The target is glutathione-dependent formaldehyde-activating protein (GFA) from Alphaproteobacteria, possibly a single domain of it.

Target sequence: MTEQLTGGCACGAVRYEADGEIEFSFNCHCRKCQQATGTGHSSAFAVATSQVQFHGEIREYKASSDNGAATYSGFCPTCGSPLTSRTERFPDRIYIHAATLDDPSHFSPAFTVFEEAAQPWDPPMKELEAAPR

Starting nanobody, numbered sequentially along the chain: QVQLVESGGGLVQPRGSLRLSCAASGFEDYIVKASWYRQAPGKEREMVSTISSEGGRTNYSDSVKGRFTISRDNAKNTVYLHMNSLKPEDTAVYYCNALFLFEEPWGQGTQVTVSS

Structure prediction before any mutation:
């Protein structure tokens, strides 16, 4: 990826530019991702923290993971848009929710994790039914 | 907690071959990227090879290029290092490192000794 990635929250109070390449892209159906986004799964991409610049206030909710490392779910305090996820175990990497991209076509998930936690109403991507008539 | 278990090390003659394995256990996550490192006595740990999930892209240090091959079996969460044309300078403890979404653990290491 050679273009700068840009995006932000629904209200525009938080914006970002990422100059680095996307390290990887994925869908996650775990319960924490469902709760953090209010959806059946999170769609996110990873970039180096040093190669993304955020403008505006991101507020974070801190939760402990099962392995004891803290995780942080970032959101816009003005409009509530979920924006980021990070873990104290990997301070050099940040996950950004794909729906915050100005051009969502830059997102192409390579894999899905925690498929076993998928809700019946939101099956993993490759199991979606054909479009209704 | 994710644990990486290396195996396949041992004593081998020059120009011999070995296959190292690195199996992930205790975690149901996907290996995003995996690497083999090695550390010879009195030297710093150095990268040997990497493999990523996206496109199966591989990379090798110049000292092993053309002799070593990294591969992965995603169904088994296992990464391999096929080592051919081994030299005494390849003698080291070989370590596996794997990147998951929330952890990047190291294995305990496996000794490879190439007789001189």
């Amino acid at each position: 990826m050679t273009e700068q990635l840009t995006g932000g929250c629904a209200c525009g109070a938080v914006r970002y530019e990422a100059d680095g390449e996307i390290e990887f892209s994925f869908n996650c159906h775990c319960r924490k991702c469902q709760q953090a986004t209010g959806t059946g799964h999170s769609s996110a991409f990873a970039v180096a923290t040093s190669q993304v610049q955020f403008h505006g206030e991101i507020r974070e909710y801190k939760a402990s993971s099962d392995n004891g490392a803290a995780t942080y779910s970032g959101f816009c305090p003005t409009c509530g848009s979920p924006l980021t996820s990070r873990t104290e175990r990997f301070p050099d990497r940040i996950y950004i929710h794909a729906a915050t991209l100005d051009d969502p076509s830059h997102f192409s998930p390579a894999f899905t994790v925690f498929e076993e936690a998928a809700q019946p109403w939101d099956p993993p991507m490759k199991e979606l039914e054909a479009a209704p008539r | 907690q994710v644990q990486l278990v290396e195996s396949g090390g041992g004593l081998v003659q020059p120009r011999g071959s070995l296959r190292l394995s690195c199996a992930a256990s205790g975690f149901e996550d996907y290996i995003v990227k995996a690497s083999w490192y090695r550390q010879a006595p009195g030297k710093e740990r150095e990268m040997v090879s990497t493999i990523s999930s996206e496109g199966g892209r591989t990379n090798y240090s110049d000292s092993v290029k053309g002799r070593f091959t990294i591969s992965r079996d995603n169904a088994k969460n296992t990464v391999y290092l096929h080592m051919n044309s081994l030299k005494p300078e390849d003698t080291a403890v070989y370590y596996c490192n794997a990147l998951f979404l929330f952890e990047e653990p190291w294995g305990q290491g496996t000794q490879v000794t190439v007789s001189s």

All structures and effects on binding are computed predictions, and none has been tested by experiment.

For binding to the target, L to S at position 101 of the binder is predicted to be detrimental. In CDR3, L101 rests against target F24, F26, Y95 and V113, and its backbone hydrogen-bonds to Y95. With serine, the complex cannot be modeled reliably. A small polar side chain probably leaves this hydrophobic patch unfilled. The starting design remains the baseline.

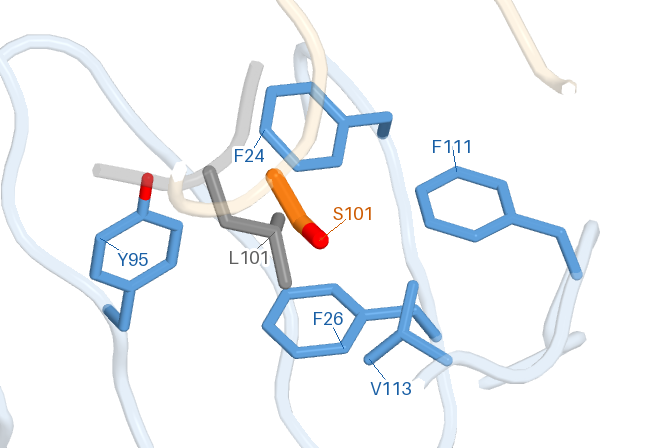
L to S at position 101 near target F24, F26, Y95 and V113, with the old side chain gray, the new one orange and target residues blue. Throughout, dashed lines are the polar contacts of just the one model drawn; a bond that most other predictions lack is treated as absent in the text.

Combining D to E at position 29 with Y to D at position 30 appears to impair predicted binding. In CDR1, D29 only grazes target V113, while Y30 lies against target F111. The variant has no dependable placement and is dropped. Losing the aromatic contact is a plausible cause, though the replacements are not tested separately.

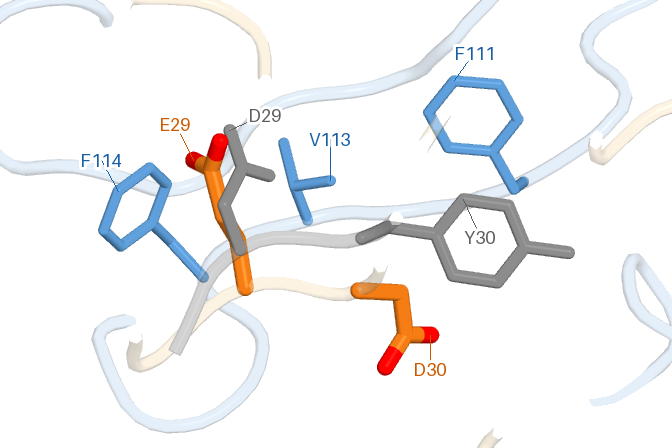
D to E at position 29 and Y to D at position 30, with target F111, V113 and F114.

Here is the call for I to L at position 31 with E to V at position 54: predicted binding is up. The binder shifts on the target. I31 has no consistent contact, whereas L31 forms a backbone-to-backbone hydrogen bond with target P132. In CDR2, E54 lies against target F24, and its successor V54 meets F111 and E129. Binder Y30 leaves target F111 for F114, contacting it and hydrogen-bonding to its backbone, and binder F27 reaches target R133. The gain may come from this whole rearrangement, so neither replacement gets sole credit. Both enter the baseline.

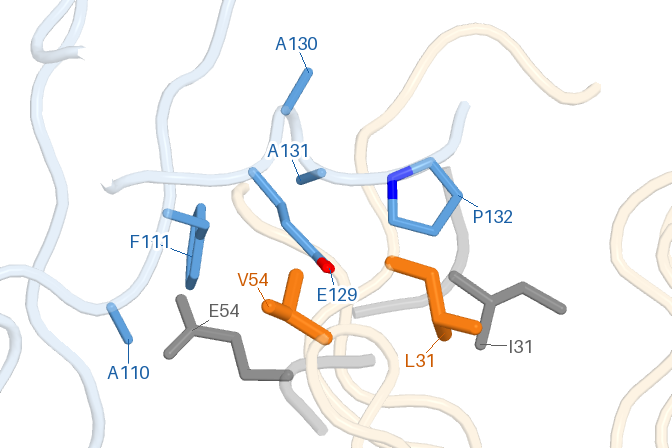
I to L at position 31 and E to V at position 54, with the old binder laid onto the new pose beside target F111, E129 and P132.

For binding, L to D at position 31 with F to Y at position 102 is predicted to be strongly detrimental. In the baseline, L31 bonds to the target P132 backbone, and F102 in CDR3 brushes target T87, R89, F90, Y95 and F114. Both replacements add polarity, which may be costly to bury, but no reliable complex emerges to show which matters. Neither is kept.

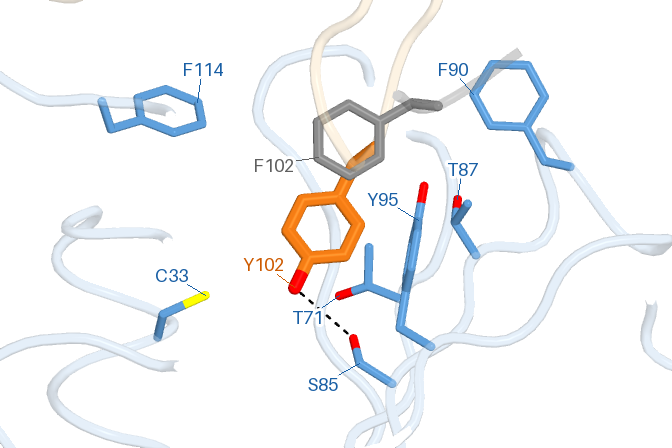
F to Y at position 102, with target T87, F90, Y95 and F114.

The next step, E to S at position 104, appears to have no clear effect on predicted binding. Serine keeps this CDR3 position's contact with target F90 but gives up the salt bridge to R93. Binder L101 also loses its packing against target Y95. The salt bridge thus seems dispensable, as exposed ones often are. The baseline retains E104.

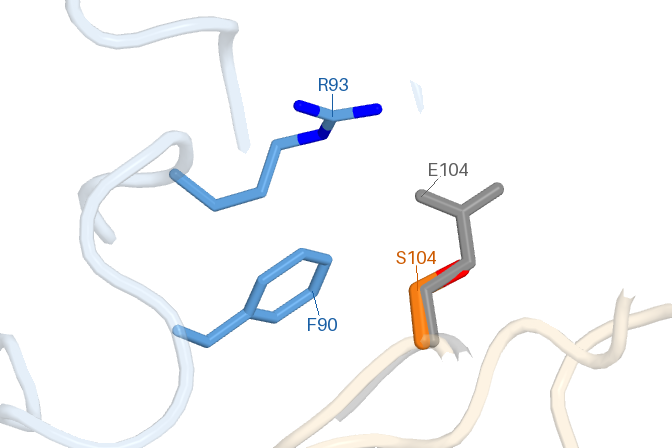
E to S at position 104, with target F90 and R93.

Here is the call for Y to E at position 30 with L to I at position 101: predicted binding is sharply down. Y30 now lies against target V113, F114, A131 and R133, hydrogen-bonding to R133 and the F114 backbone, while L101 covers the patch around target F24. Glutamate lacks the ring, and isoleucine branches closer to the backbone than leucine. Either could explain why the model finds no convincing fit, and the pair is discarded.

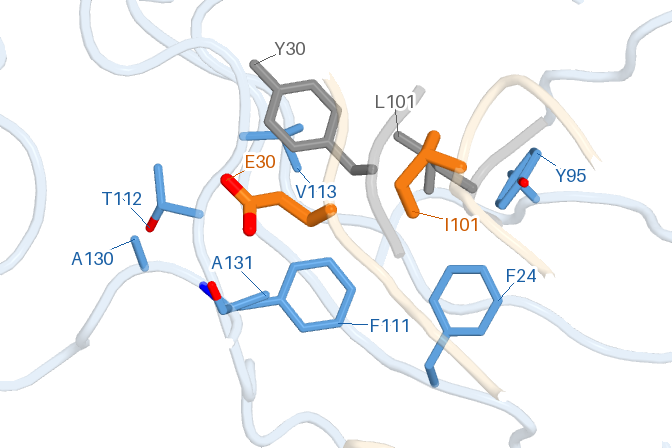
Y to E at position 30 and L to I at position 101, with target F24, Y95, F111, V113 and A131.

For binding, D to W at position 29 with S to I at position 53 is expected to be detrimental. D29 only skims target P132 and R133, whereas tryptophan settles against F114. In CDR2, isoleucine meets target P132 as serine does. However, binder Y30 loses its hydrogen bond to target R133, which may outweigh the added hydrophobic contact. The baseline stands.

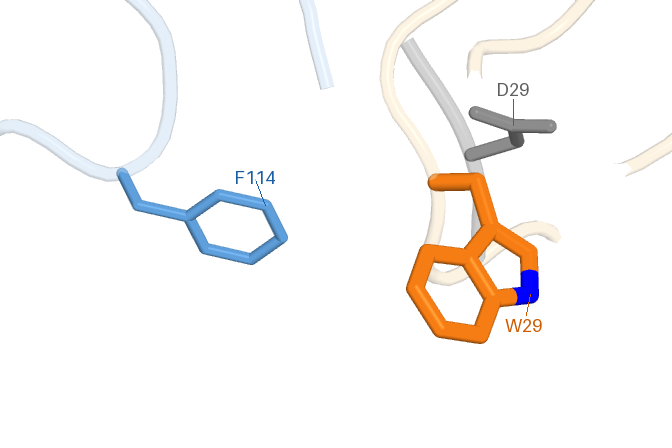
D to W at position 29, with target F114.

Pairing Y to R at position 30 with L to V at position 101 appears to impair predicted binding severely. No trustworthy complex forms, so the pair is set aside. Arginine would bring a positive charge to where Y30 meets target R133, and valine may be too short to span target F24, F26, Y95 and V113 as L101 does. This step cannot separate those effects.

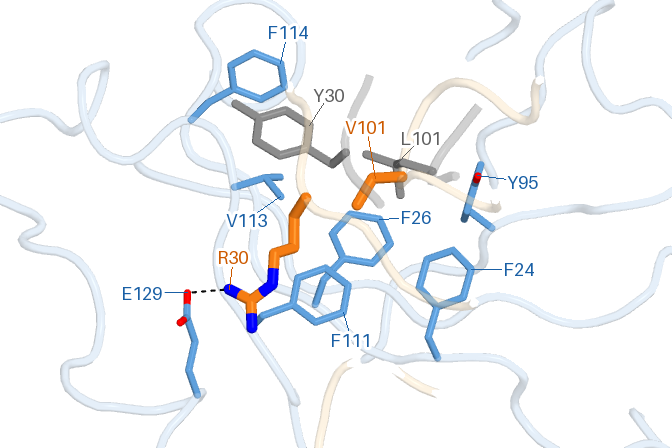
Y to R at position 30 and L to V at position 101, with target F24, F26, Y95, V113 and F114.

Here is the call for L to M at position 31: predicted binding is down. L31 holds target P132 through its backbone, which methionine could also do, yet the variant's placement is uncertain. The contacts do not explain this, although the side chain may influence the shape of CDR1. L31 stays.

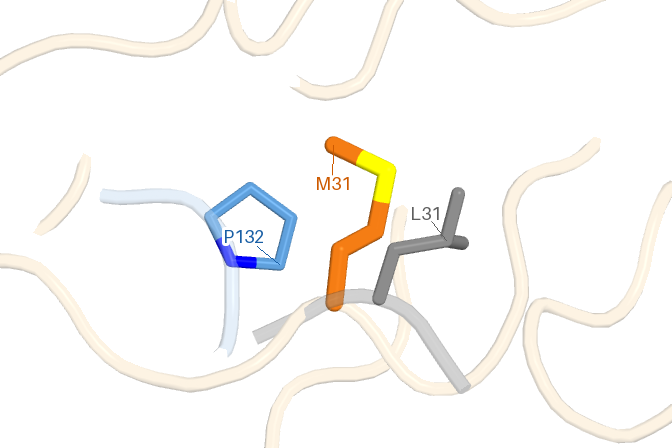
L to M at position 31, with target P132.

For binding, F to T at position 27 is predicted to be neutral. The F27 ring in CDR1 leans on target R133, which the smaller threonine only just reaches. That contact apparently contributes little, and the baseline keeps F27.

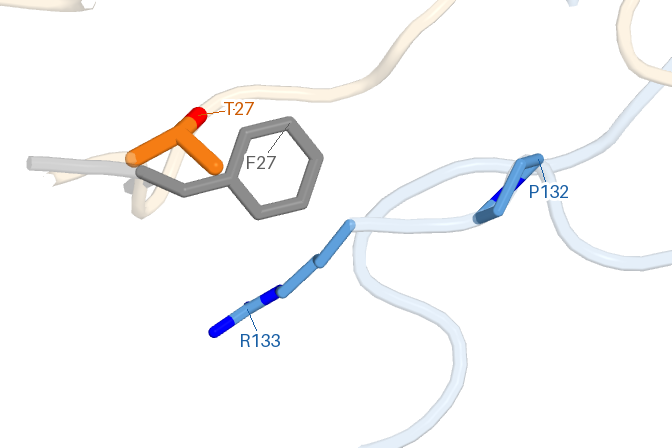
F to T at position 27, with target P132 and R133.

Making L to N at position 31 together with G to V at position 55 appears to weaken predicted binding. N31 preserves the backbone bond to target P132, while V55 in CDR2 loses glycine's faint contact with target E129. So small a difference hardly explains the result. Valine may strain a turn that suits glycine, or the leucine side chain may matter. Neither replacement is carried forward.

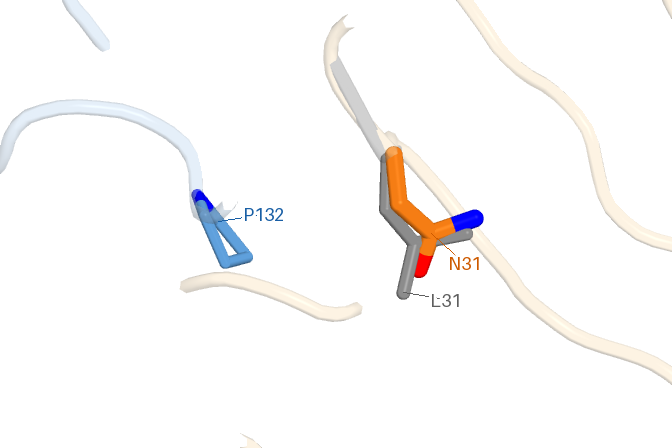
L to N at position 31, with target P132.

Here is the call for V to L at position 32 with E to W at position 104: predicted binding is far down. V32 in CDR1 fits against target F24 and F111, and E104 contacts target F90 and pairs with R93. The variant cannot be placed with confidence and is dropped. Since serine is tolerated at 104, added bulk at either position is a likelier cause than the missing salt bridge.

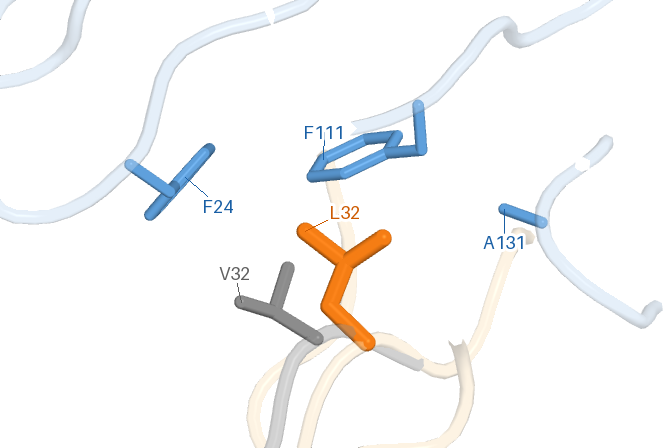
V to L at position 32, with target F24, F111 and A131.

For binding, L to V at position 31 with L to M at position 101 is predicted to be detrimental. Both backbone hydrogen bonds, to target P132 and Y95, survive. M101 still meets target F24, F26 and V113, but trades packing on Y95 for F111. With so much preserved, the cause is unclear and may lie in side-chain shape at either position. Both leucines remain.

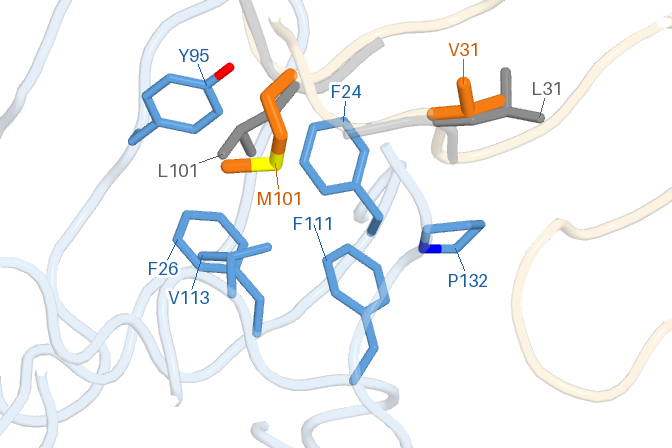
L to V at position 31 and L to M at position 101, with target F24, F26, Y95, F111, V113 and P132.

E to G at position 103 appears to improve predicted binding. In CDR3, E103 lies against target R89 without a salt bridge, whereas glycine only lightly touches F90. Binder F27 moves from target R133 to R89, and binder L101 again loses its packing against target Y95. The contacts give no obvious reason for the gain. Glycine may relax the loop or clear room around R89. G103 joins the baseline.

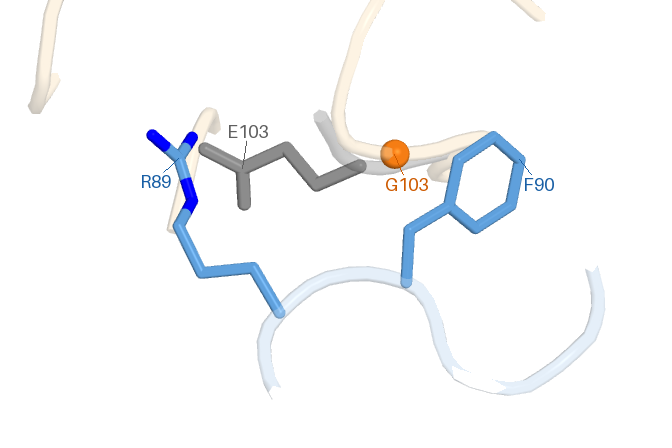
E to G at position 103, with target R89 and F90.

Here is the call for Y to R at position 30 on its own: predicted binding is steeply down. The model no longer settles on a complex, and this time the single replacement is responsible. Tyrosine offers a flat ring to target V113, F114, A131 and R133, along with hydrogen bonding. Arginine, like the acidic residues tried here, probably cannot reproduce that combination. Y30 is retained.

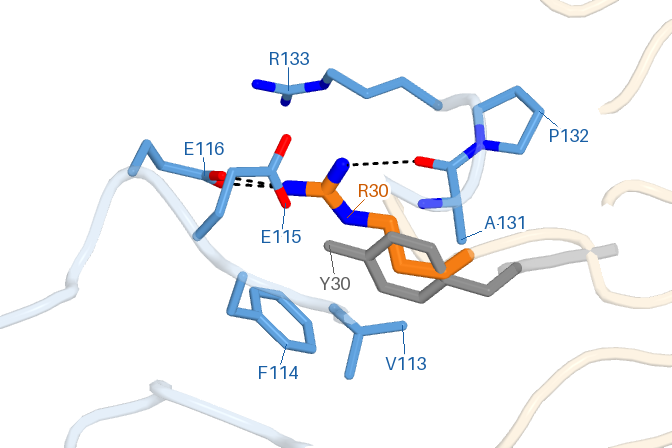
Y to R at position 30, with target V113, F114, A131 and R133.

For binding, S to W at position 53 with G to K at position 55 is expected to be detrimental. W53 still meets target P132, but K55 loses the slight contact with target E129 and forms no salt bridge to it. Binder L31 loses its backbone bond to P132, and binder F27 leaves target R89. Larger CDR2 side chains may nudge the neighboring CDR1 out of place. The baseline is unchanged.

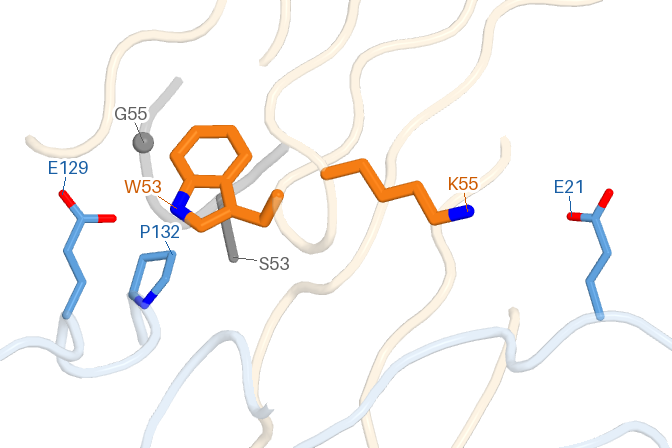
S to W at position 53 and G to K at position 55, with target E21, E129 and P132.

Combining D to Y at position 29 with V to N at position 54 appears to impair predicted binding. In this baseline, D29 forms a salt bridge with target R89, which tyrosine exchanges for contact with F114. N54 loses valine's contact with target E129, and binder F27 comes away from R89. As with tryptophan, a ring at 29 does not seem to make up for the accompanying losses. Neither replacement is kept.

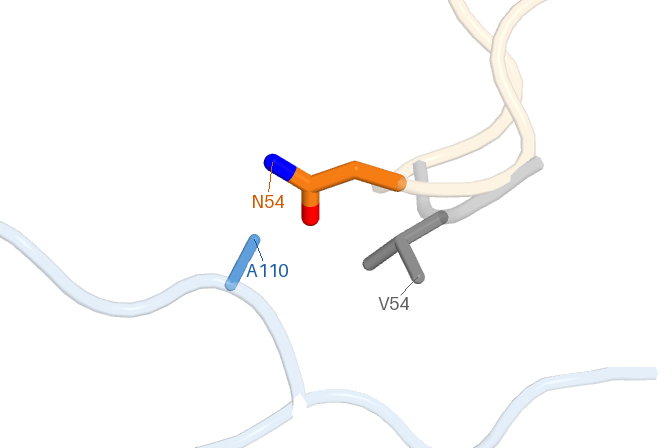
V to N at position 54, with the old binder laid onto the new pose beside target A110.

Here is the call for A to M at position 34 with F to V at position 102: predicted binding is up. Position 34 in CDR1 makes no lasting target contact with either side chain. V102 meets target R89 as F102 does, while binder F27 loses its contact with R89. The contacts leave the gain unexplained. Methionine might support the loops from within, or valine might fit more easily. Both enter the baseline.

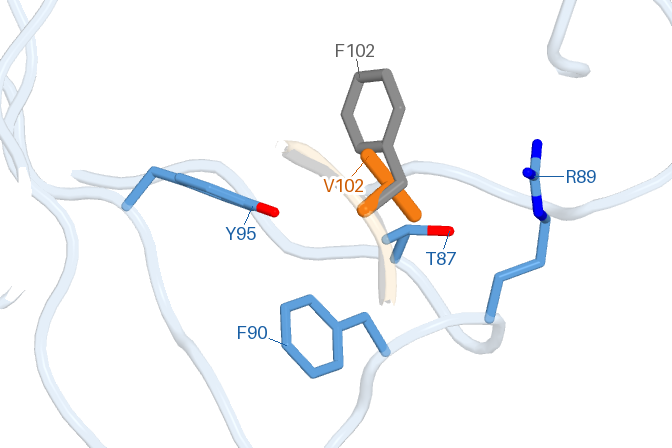
F to V at position 102, with target T87, R89, F90 and Y95.

This baseline is the best design overall, carrying L31, M34, V54, V102 and G103. Its predicted binding is far better than that of the starting design, with moderate confidence in the modeled interface.

Final sequence: QVQLVESGGGLVQPRGSLRLSCAASGFEDYLVKMSWYRQAPGKEREMVSTISSVGGRTNYSDSVKGRFTISRDNAKNTVYLHMNSLKPEDTAVYYCNALFLVGEPWGQGTQVTVSS

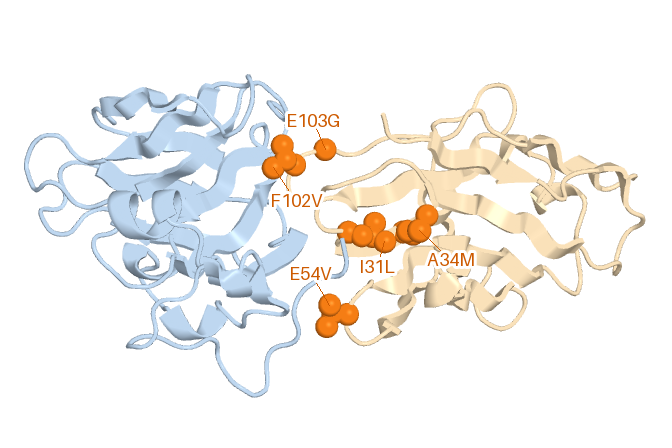
The whole final complex, with the target pale blue, the binder pale orange and side chains that differ from the start as orange spheres.

The predictions favor a binder that covers the target's aromatic surface and holds its C-terminal tail. Binder position 101 prefers leucine, set against target F24, F26 and V113 with a backbone bond to Y95. Position 30 prefers tyrosine, which lies along target V113, F114, A131 and R133 and hydrogen-bonds to F114 and R133. Binder V32 and L99 extend the hydrophobic contact over target F24, F111 and F90. Leucine is favored at 31, whose backbone bonds to target P132, though that bond alone is not enough.

Around this core, the models favor compact side chains: S53 by target P132, V54 by target F111 and E129, G55, V102 by target R89, and G103. Of these, only G103 is supported by a replacement made alone. The binder's F27 ring and E104 salt bridge appear optional. The predictions argue against charge at 30, a small polar residue at 101 and methionine at 31. Less certainly, since the evidence comes from pairs, they also discourage added bulk at 29, 32, 53, 55 and 104.